Substitutions in a minibinder against ribosomal protein uS11

The target was bacterial uS11, a protein of the small ribosomal subunit. The site combined a helical face (R91, I92, V95, K96 and R99), strand residues (L84, S107, I108 and D110), and loop residues (G88 and L103 through S106).

Target sequence: MKSKDKVKKKQAIPSFAIVSIVAGFNNTLITIAGSDGRVICRGSTGVVGFKGARRSTPYAASIAADKVGKDAYALGVREVAVKLKGPGQGRISAVKSLRSAGLKISSITDVTPIPHNGCRPRKRRRG

Starting binder sequence: DFYDEIRAMLLEEYEEYKQKGKDALRDFFSGYSARTGEMFLNVIRDDLSDEEYRAWEEVIREVRQ

Structure prediction before any mutation:
């Protein structure tokens, strides 16, 4: 039960965190949490003032991510692992904004549930 | 599609690279880990000439850690 040598007292700076970006059809939610699962910051495209379908656009996601990323940076976060989920546009735009806010992106992982037979040939571009 | 979204972002950065050279790449890749940069390079491989690919690979190695 207790730390006995103060091994982690003054050096408990939350420099690394996990960012979850959930891009739904009607909004983009961004949550930054420590490795222990505690939420440090959160935001969404709705909270920053976008309405309706615009809440799922790349631009809206970038604005929301910029705010959340800057808030996290001010709290001491410097590096994040990013987990992306959902079909919405703008997940990658949010990642760019997190980087621009000063956070280093250690990884980008798509954790969207994907059907087992979702493998299709990659043509150079389909979108 | 996740990789299509990443490719779209990288094509925008490719245009910056064409205009500004390797300094644009250094600024861009300095914000990503080496493994993420390698994934990016694989995603955009078909859009780069062999010479461009070597330049991008060099920058990714240069900015690692």
């Amino acid at each position: 039960m207790k730390s006995k040598d103060k091994v982690k007292k003054k050096q408990a700076i939350p420099s690394f965190a996990i960012v979850s970006i959930v891009a739904g059809f009607n909004n983009t939610l961004i949550t930054i949490a420590g490795s222990d699962g505690r939420v440090i910051c959160r935001g969404s495209t709705g909270v920053v003032g976008f309405k309706g379908a615009r809440r799922s656009t790349p631009y809206a996601a970038s604005i929301a991510a910029d705010k959340v990323g800057k808030d996290a940076y001010a709290l001491g976060v410097r590096e994040v692992a990013v987990k992306l989920k959902g079909p919405g546009q703008g997940r990658i735009s949010a990642v760019k904004s997190l980087r621009s806010a000063g956070l280093k992106i250690s990884s980008i992982t798509d954790v969207t549930p994907i059907p087992h037979n979702g493998c299709r040939p990659r043509k150079r571009r389909r979108g | 599609d996740f990789y299509d979204e990443i490719r779209a972002m990288l094509l925008e950065e490719y245009e910056e690279y064409k205009q500004k050279g390797k300094d644009a790449l250094r600024d861009f890749f300095s914000g990503y880990s080496a493994r993420t940069g390698e994934m990016f390079l694989n995603v955009i491989r078909d859009d780069l000439s062999d010479e461009e690919y070597r330049a991008w690979e060099e920058v990714i190695r240069e900015v690692r850690q």

The binder was a helical protein of 65 residues. Each variant was made from the best design so far, the incumbent, and compared with it. All structures and binding effects described here were computed, and however reasonable they look, none was measured.

The first variant changed R to N at position 64, in the binder's fourth helix, where the arginine had no stable contact with the target. The predicted effect was positive, and the variant became the incumbent. N64 formed a hydrogen bond to the target's K104. A neutral amide can accept such a bond from lysine, whereas arginine carries the same charge as lysine, which probably explains the gain.

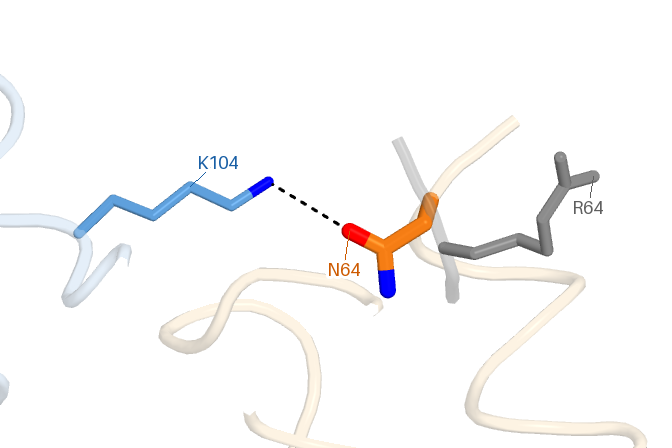
R to N at position 64 beside the target's K104, with the old side chain in gray, the new one in orange and target residues in blue. Throughout, dashed lines are the polar contacts of just the one model drawn; the text counts only contacts that most of the models share.

Next came G to Y at position 31, in the second helix, where the glycine made a main-chain hydrogen bond with the main chain of the target's I105. The predicted effect was strongly negative. The variant could not be placed reliably on the target. With the two backbones so close, there may have been little room for a side chain, and glycine also permits backbone angles that other residues resist.

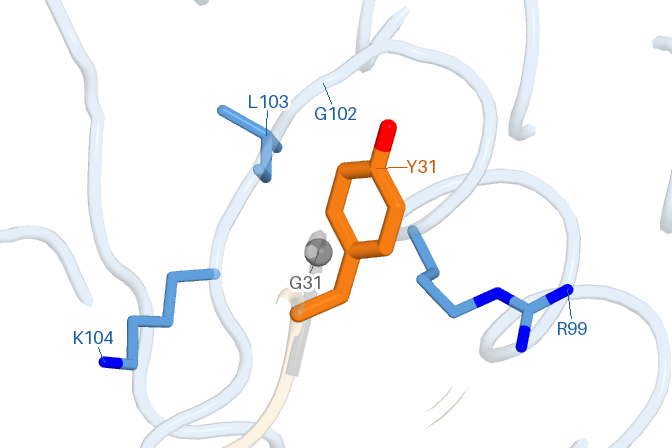
G to Y at position 31, with target residues R99, G102, L103 and K104.

Two substitutions followed together, F to M at position 2 and T to V at position 36. F2, in the first helix, had rested against the target's L84, I108 and D110, while T36, in the third, had touched I108 and hydrogen-bonded to the backbone of S106. Their joint predicted effect was positive, and both were carried forward. M2 touched only L84, and V36 lay against S107 and I108. The binder's M39 also reached I108, and its E5 gained a hydrogen bond to the backbone of I92. Nonpolar side chains may have fitted better around I108, but neither substitution can be credited separately.

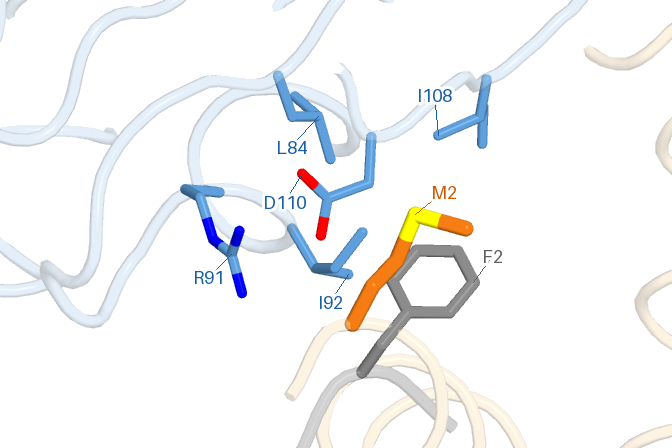
F to M at position 2, with target residues L84, R91, I92, I108 and D110.

At position 28, in the second helix, F was changed to G. The phenylalanine had used its backbone to hydrogen-bond with the target's R99. The predicted effect was negative by a wide margin, and no dependable bound arrangement emerged. Glycine has the same backbone bonding groups, so the contact alone does not explain this. The ring may have supported the binder's own fold.

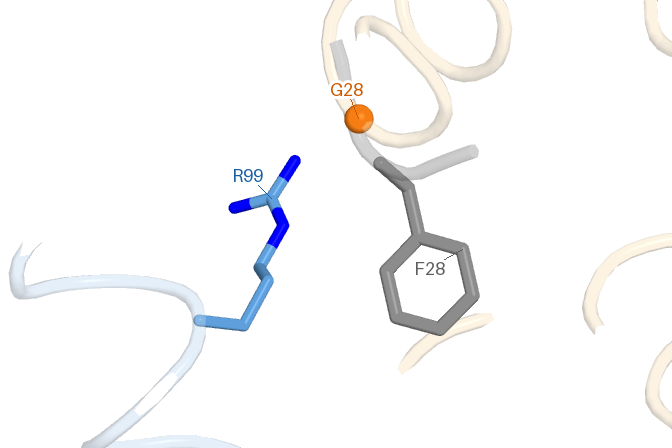
F to G at position 28, overlaid on the incumbent's pose near the target's R99.

The next substitution was E to S at position 5, in the first helix. The glutamate had formed a salt bridge with the target's R91, and had both touched I92 and hydrogen-bonded to its backbone. Here the predicted effect was negative. S5 still touched I92 but made neither polar interaction, presumably because serine is short and uncharged.

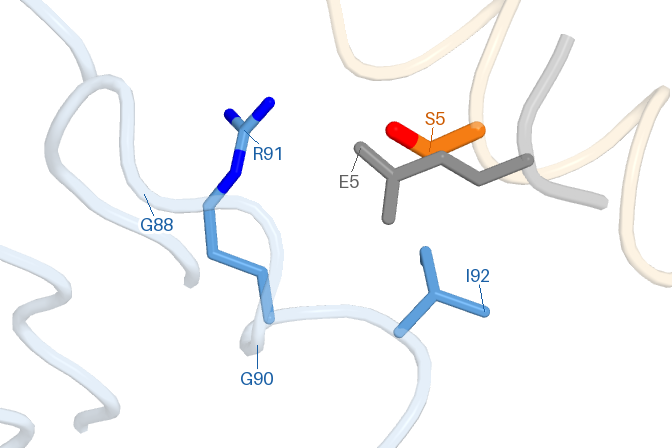
E to S at position 5, with target residues G88, G90, R91 and I92.

Position 33, in the loop after the second helix, went from S to M. The serine had paired backbone to backbone with the target's I105, and it lay against S106 with a hydrogen bond to that residue's main chain. A large negative effect was predicted, with the binder's placement left uncertain. Methionine has no hydroxyl and is considerably longer, so it probably suited this close, polar junction poorly.

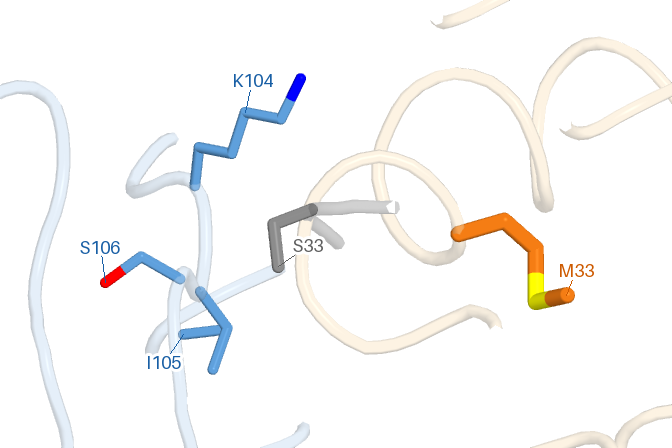
S to M at position 33, overlaid on the incumbent's pose near target residues K104, I105 and S106.

Another variant combined E to Q at position 12 with G to Y at position 31. E12, in the first helix, had made a salt bridge with the target's K96, and G31 had supplied its backbone bond to I105. The predicted effect of the pair was strongly negative. Q12 only grazed K96. Y31 kept the backbone bond and leaned against R99 and G102, but the binder's D27 lost its bond to R99 and M39 left I108, as though the ring had shifted the binder. Since the tyrosine had been very costly alone, the price of losing the salt bridge could not be judged.

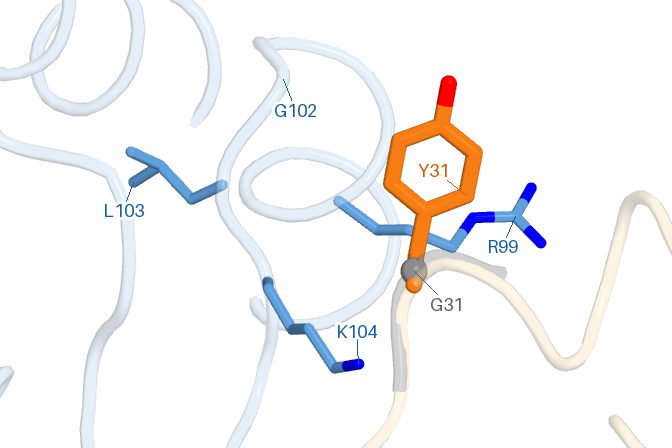
G to Y at position 31 in the double variant, with target residues R99, G102, L103 and K104.

E to F at position 5 replaced the glutamate that had engaged the target's R91 and I92. The predicted effect was negative and large. F5 touched I92, but the salt bridge and hydrogen bond were gone. Serine and phenylalanine had now both kept contact with I92 and lost ground, which suggests that the acidic group was what mattered. Awkward bulk may have added to the ring's cost.

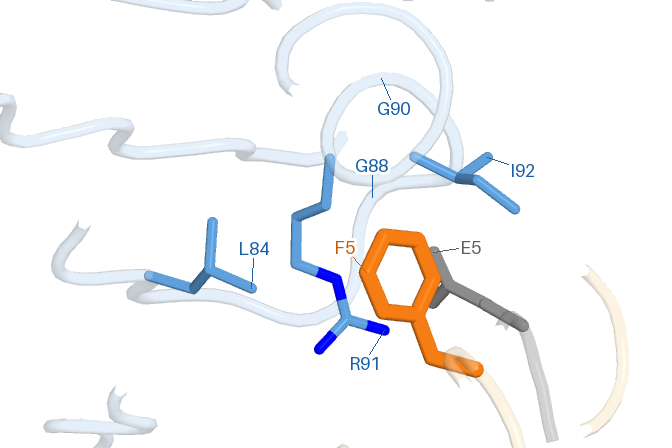
E to F at position 5, with target residues L84, G88, G90, R91 and I92.

At the binder's N-terminus, D was changed to Y at position 1, where the aspartate had only brushed the target's R91. This had a negative predicted effect. Y1 made similarly marginal contact, while the binder's E5 moved its hydrogen bond from the backbone of I92 to that of G90. The large ring may have disturbed the start of the helix, though the contacts give no firm explanation.

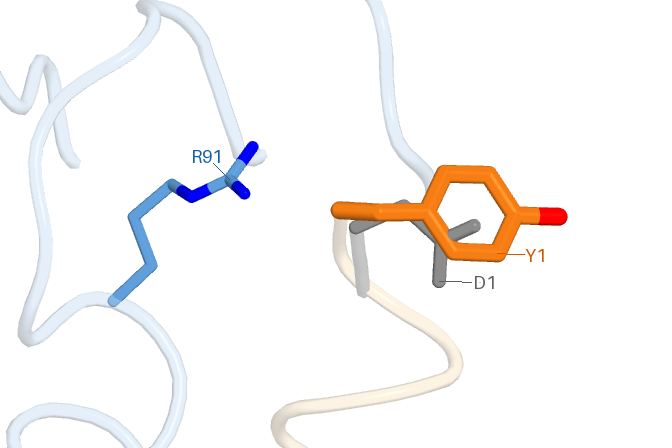
D to Y at position 1, beside the target's R91.

G to Q at position 31 put a flexible polar side chain in place of the glycine paired with the target's I105. The predicted effect was heavily negative. Q31 kept that backbone bond, touched R99, and added hydrogen bonds to the main chain of R99 and L103, but the binder's N64 lost its bond to K104. New local contacts therefore did not mean a better design. As with tyrosine, accommodating a side chain here probably strained the wider fit.

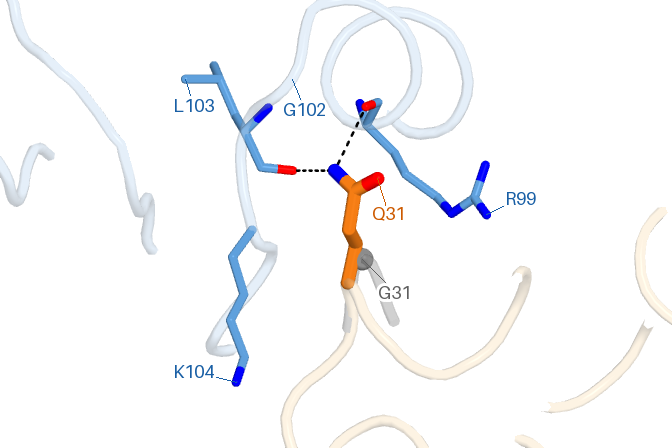
G to Q at position 31, with target residues R99, G102, L103 and K104.

The neighboring loop residue was then changed, Y to E at position 32. The tyrosine had lain against the target's R99 and I105. The predicted effect was sharply negative, and the complex had no trustworthy modelled arrangement. An acid might seem a good partner for arginine, but the ring had probably served to cover nonpolar surface on I105 and the stem of R99, which glutamate would do poorly.

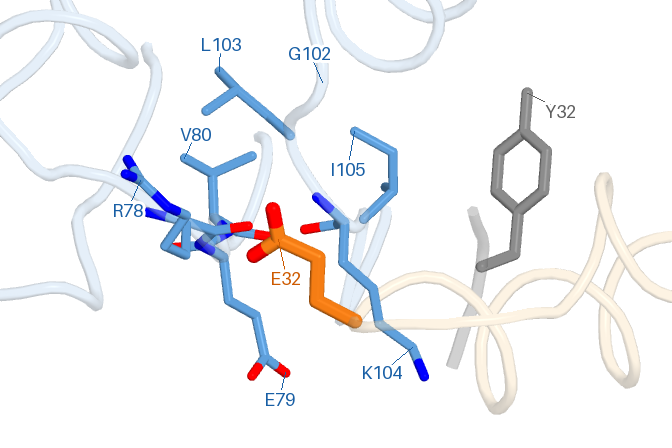
Y to E at position 32, overlaid on the incumbent's pose near target residues R78, E79, V80 and G102 through I105.

Y to G at position 32 removed the side chain that had touched the target's R99 and I105 altogether. For this variant the predicted effect was also strongly negative, and its position on the target was unresolved. Because glycine adds no charge, the common cause with glutamate was most likely the missing ring, perhaps compounded by a looser loop.

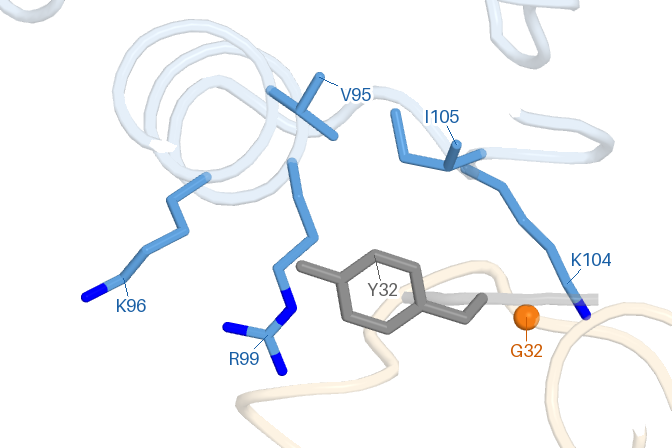
Y to G at position 32, overlaid on the incumbent's pose near target residues V95, K96, R99, K104 and I105.

The following variant carried F to K at position 28, whose backbone had bonded to the target's R99. Its predicted effect was very negative. No reliable binding mode was found. Lysine favors helices far more than glycine does, so the two results together point to a need for the hydrophobic ring, possibly to hold the second helix in place. A positive charge near R99 may have been a further burden.

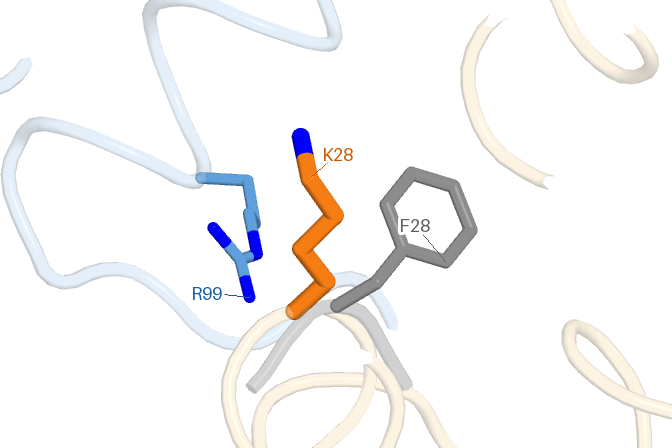
F to K at position 28, overlaid on the incumbent's pose near the target's R99.

I to A at position 6 was paired with Y to F at position 32. I6, in the first helix, had sat against the target's I92, and Y32 against R99 and I105. Together they had a large negative predicted effect. A6 scarcely reached I92, whereas F32 retained the tyrosine's contacts. Lost hydrophobic contact at position 6 is a plausible cause, but the substitutions were not separated, and the missing hydroxyl could also have mattered.

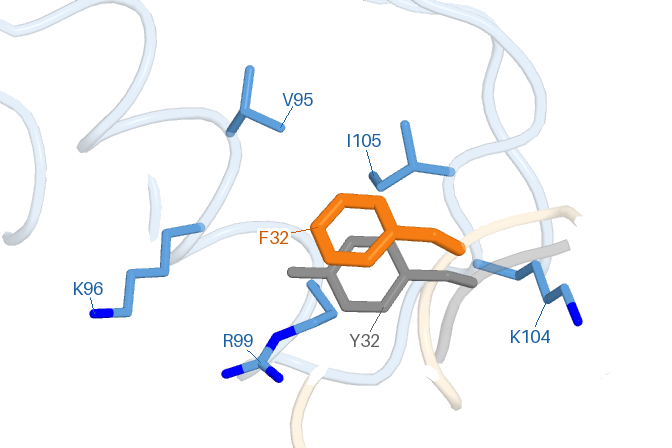
Y to F at position 32, with target residues V95, K96, R99, K104 and I105.

D to S at position 1 again replaced the aspartate at the fringe of the target's R91. The predicted effect was positive, and this variant became the incumbent. S1 also only skimmed R91, so the contacts do not account for the gain. Nor does removing the charge, since tyrosine had done that too. A small polar residue may simply have suited the start of the helix.

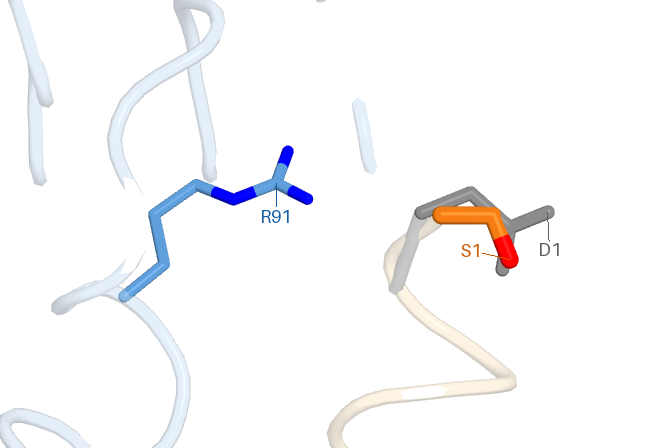
D to S at position 1, beside the target's R91.

In the first helix, M was changed to I at position 9, where the methionine had touched the target's I92 and K96. The predicted effect came out negative. I9 touched the same residues, and the binder's E5 even gained a hydrogen bond to the backbone of R91. The contacts leave the loss unexplained, although flexible methionine may have followed this surface better than the shorter, branched isoleucine.

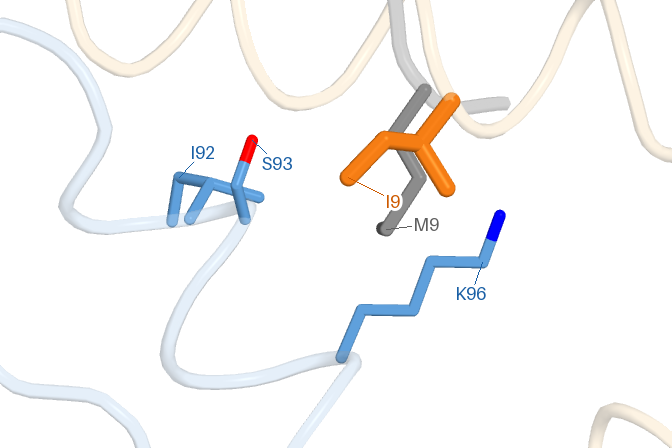
M to I at position 9, with target residues I92, S93 and K96.

S to Y at position 33 replaced the serine bonded to the backbone of the target's I105 and S106. The effect was predicted to be strongly negative, and the variant had no well-defined place on the target. Tyrosine has a hydroxyl, but carries it far from the main chain. Taken with methionine, this suggests that the position needed a small side chain with its polar group close in.

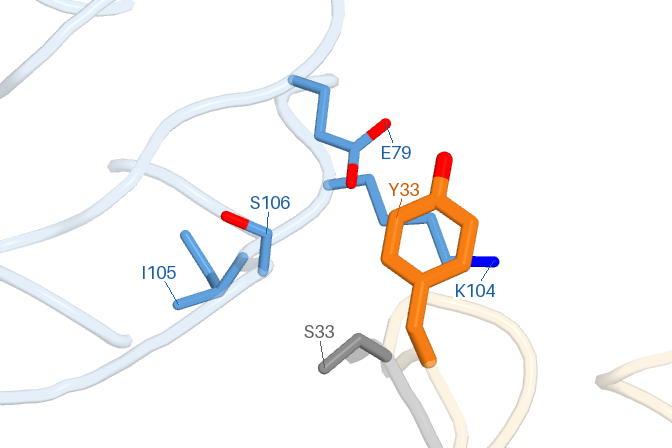
S to Y at position 33, overlaid on the incumbent's pose near target residues E79, K104, I105 and S106.

I to N at position 6 exchanged the isoleucine lying against the target's I92 for a polar residue of similar size. The predicted effect was markedly negative, with no credible placement of the binder. An amide is a poor partner for a hydrocarbon surface. This single substitution supported the reading, left open by the alanine-containing variant, that position 6 needed a substantial hydrophobic side chain.

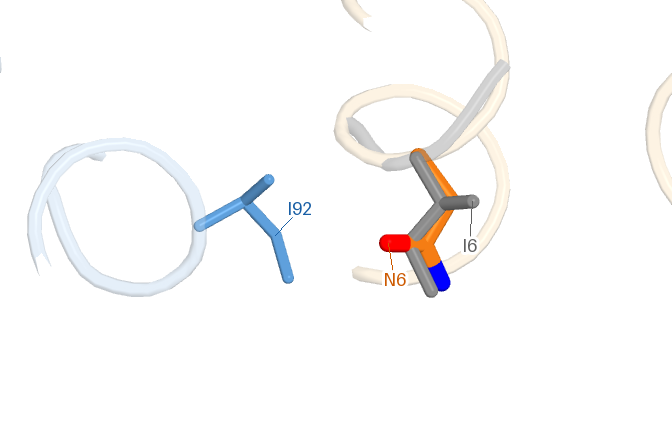
I to N at position 6, overlaid on the incumbent's pose near the target's I92.

The best design overall carried four substitutions: D to S at position 1, F to M at position 2, T to V at position 36 and R to N at position 64. Their combined predicted effect relative to the start was strongly positive, and the interface was modelled with confidence.

Final binder sequence: SMYDEIRAMLLEEYEEYKQKGKDALRDFFSGYSARVGEMFLNVIRDDLSDEEYRAWEEVIREVNQ

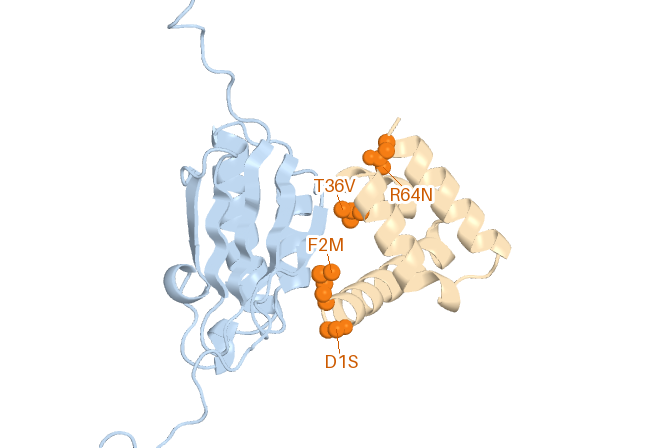
The final complex, with the target in pale blue, the binder in pale orange and the side chains that differ from the start as orange spheres.

For this target, the predictions favor a binder that lies close along the backbone of I105 and S106, with glycine at binder position 31, an aromatic ring at 32 and serine at 33. They also favor keeping the binder's F28, probably to support the helix whose backbone meets the target's R99. Along the first helix, they favor hydrophobic I6 and flexible M9 against the target's I92, with acidic E5 facing R91. The binder's E12 stayed paired with K96, although its value was never isolated.

Around the target's L84 and I108, the preferred design used nonpolar M2, V36, M39 and F40, with positions 2 and 36 tested only as a pair. At the edges, the predictions favor asparagine at binder position 64, facing the target's K104, and serine at position 1. They argue against adding a side chain at 31, enlarging 33, removing the ring at 28 or 32, making 6 polar or giving up the acid at 5. Branching at 9 and bulk at 1 carried smaller predicted costs.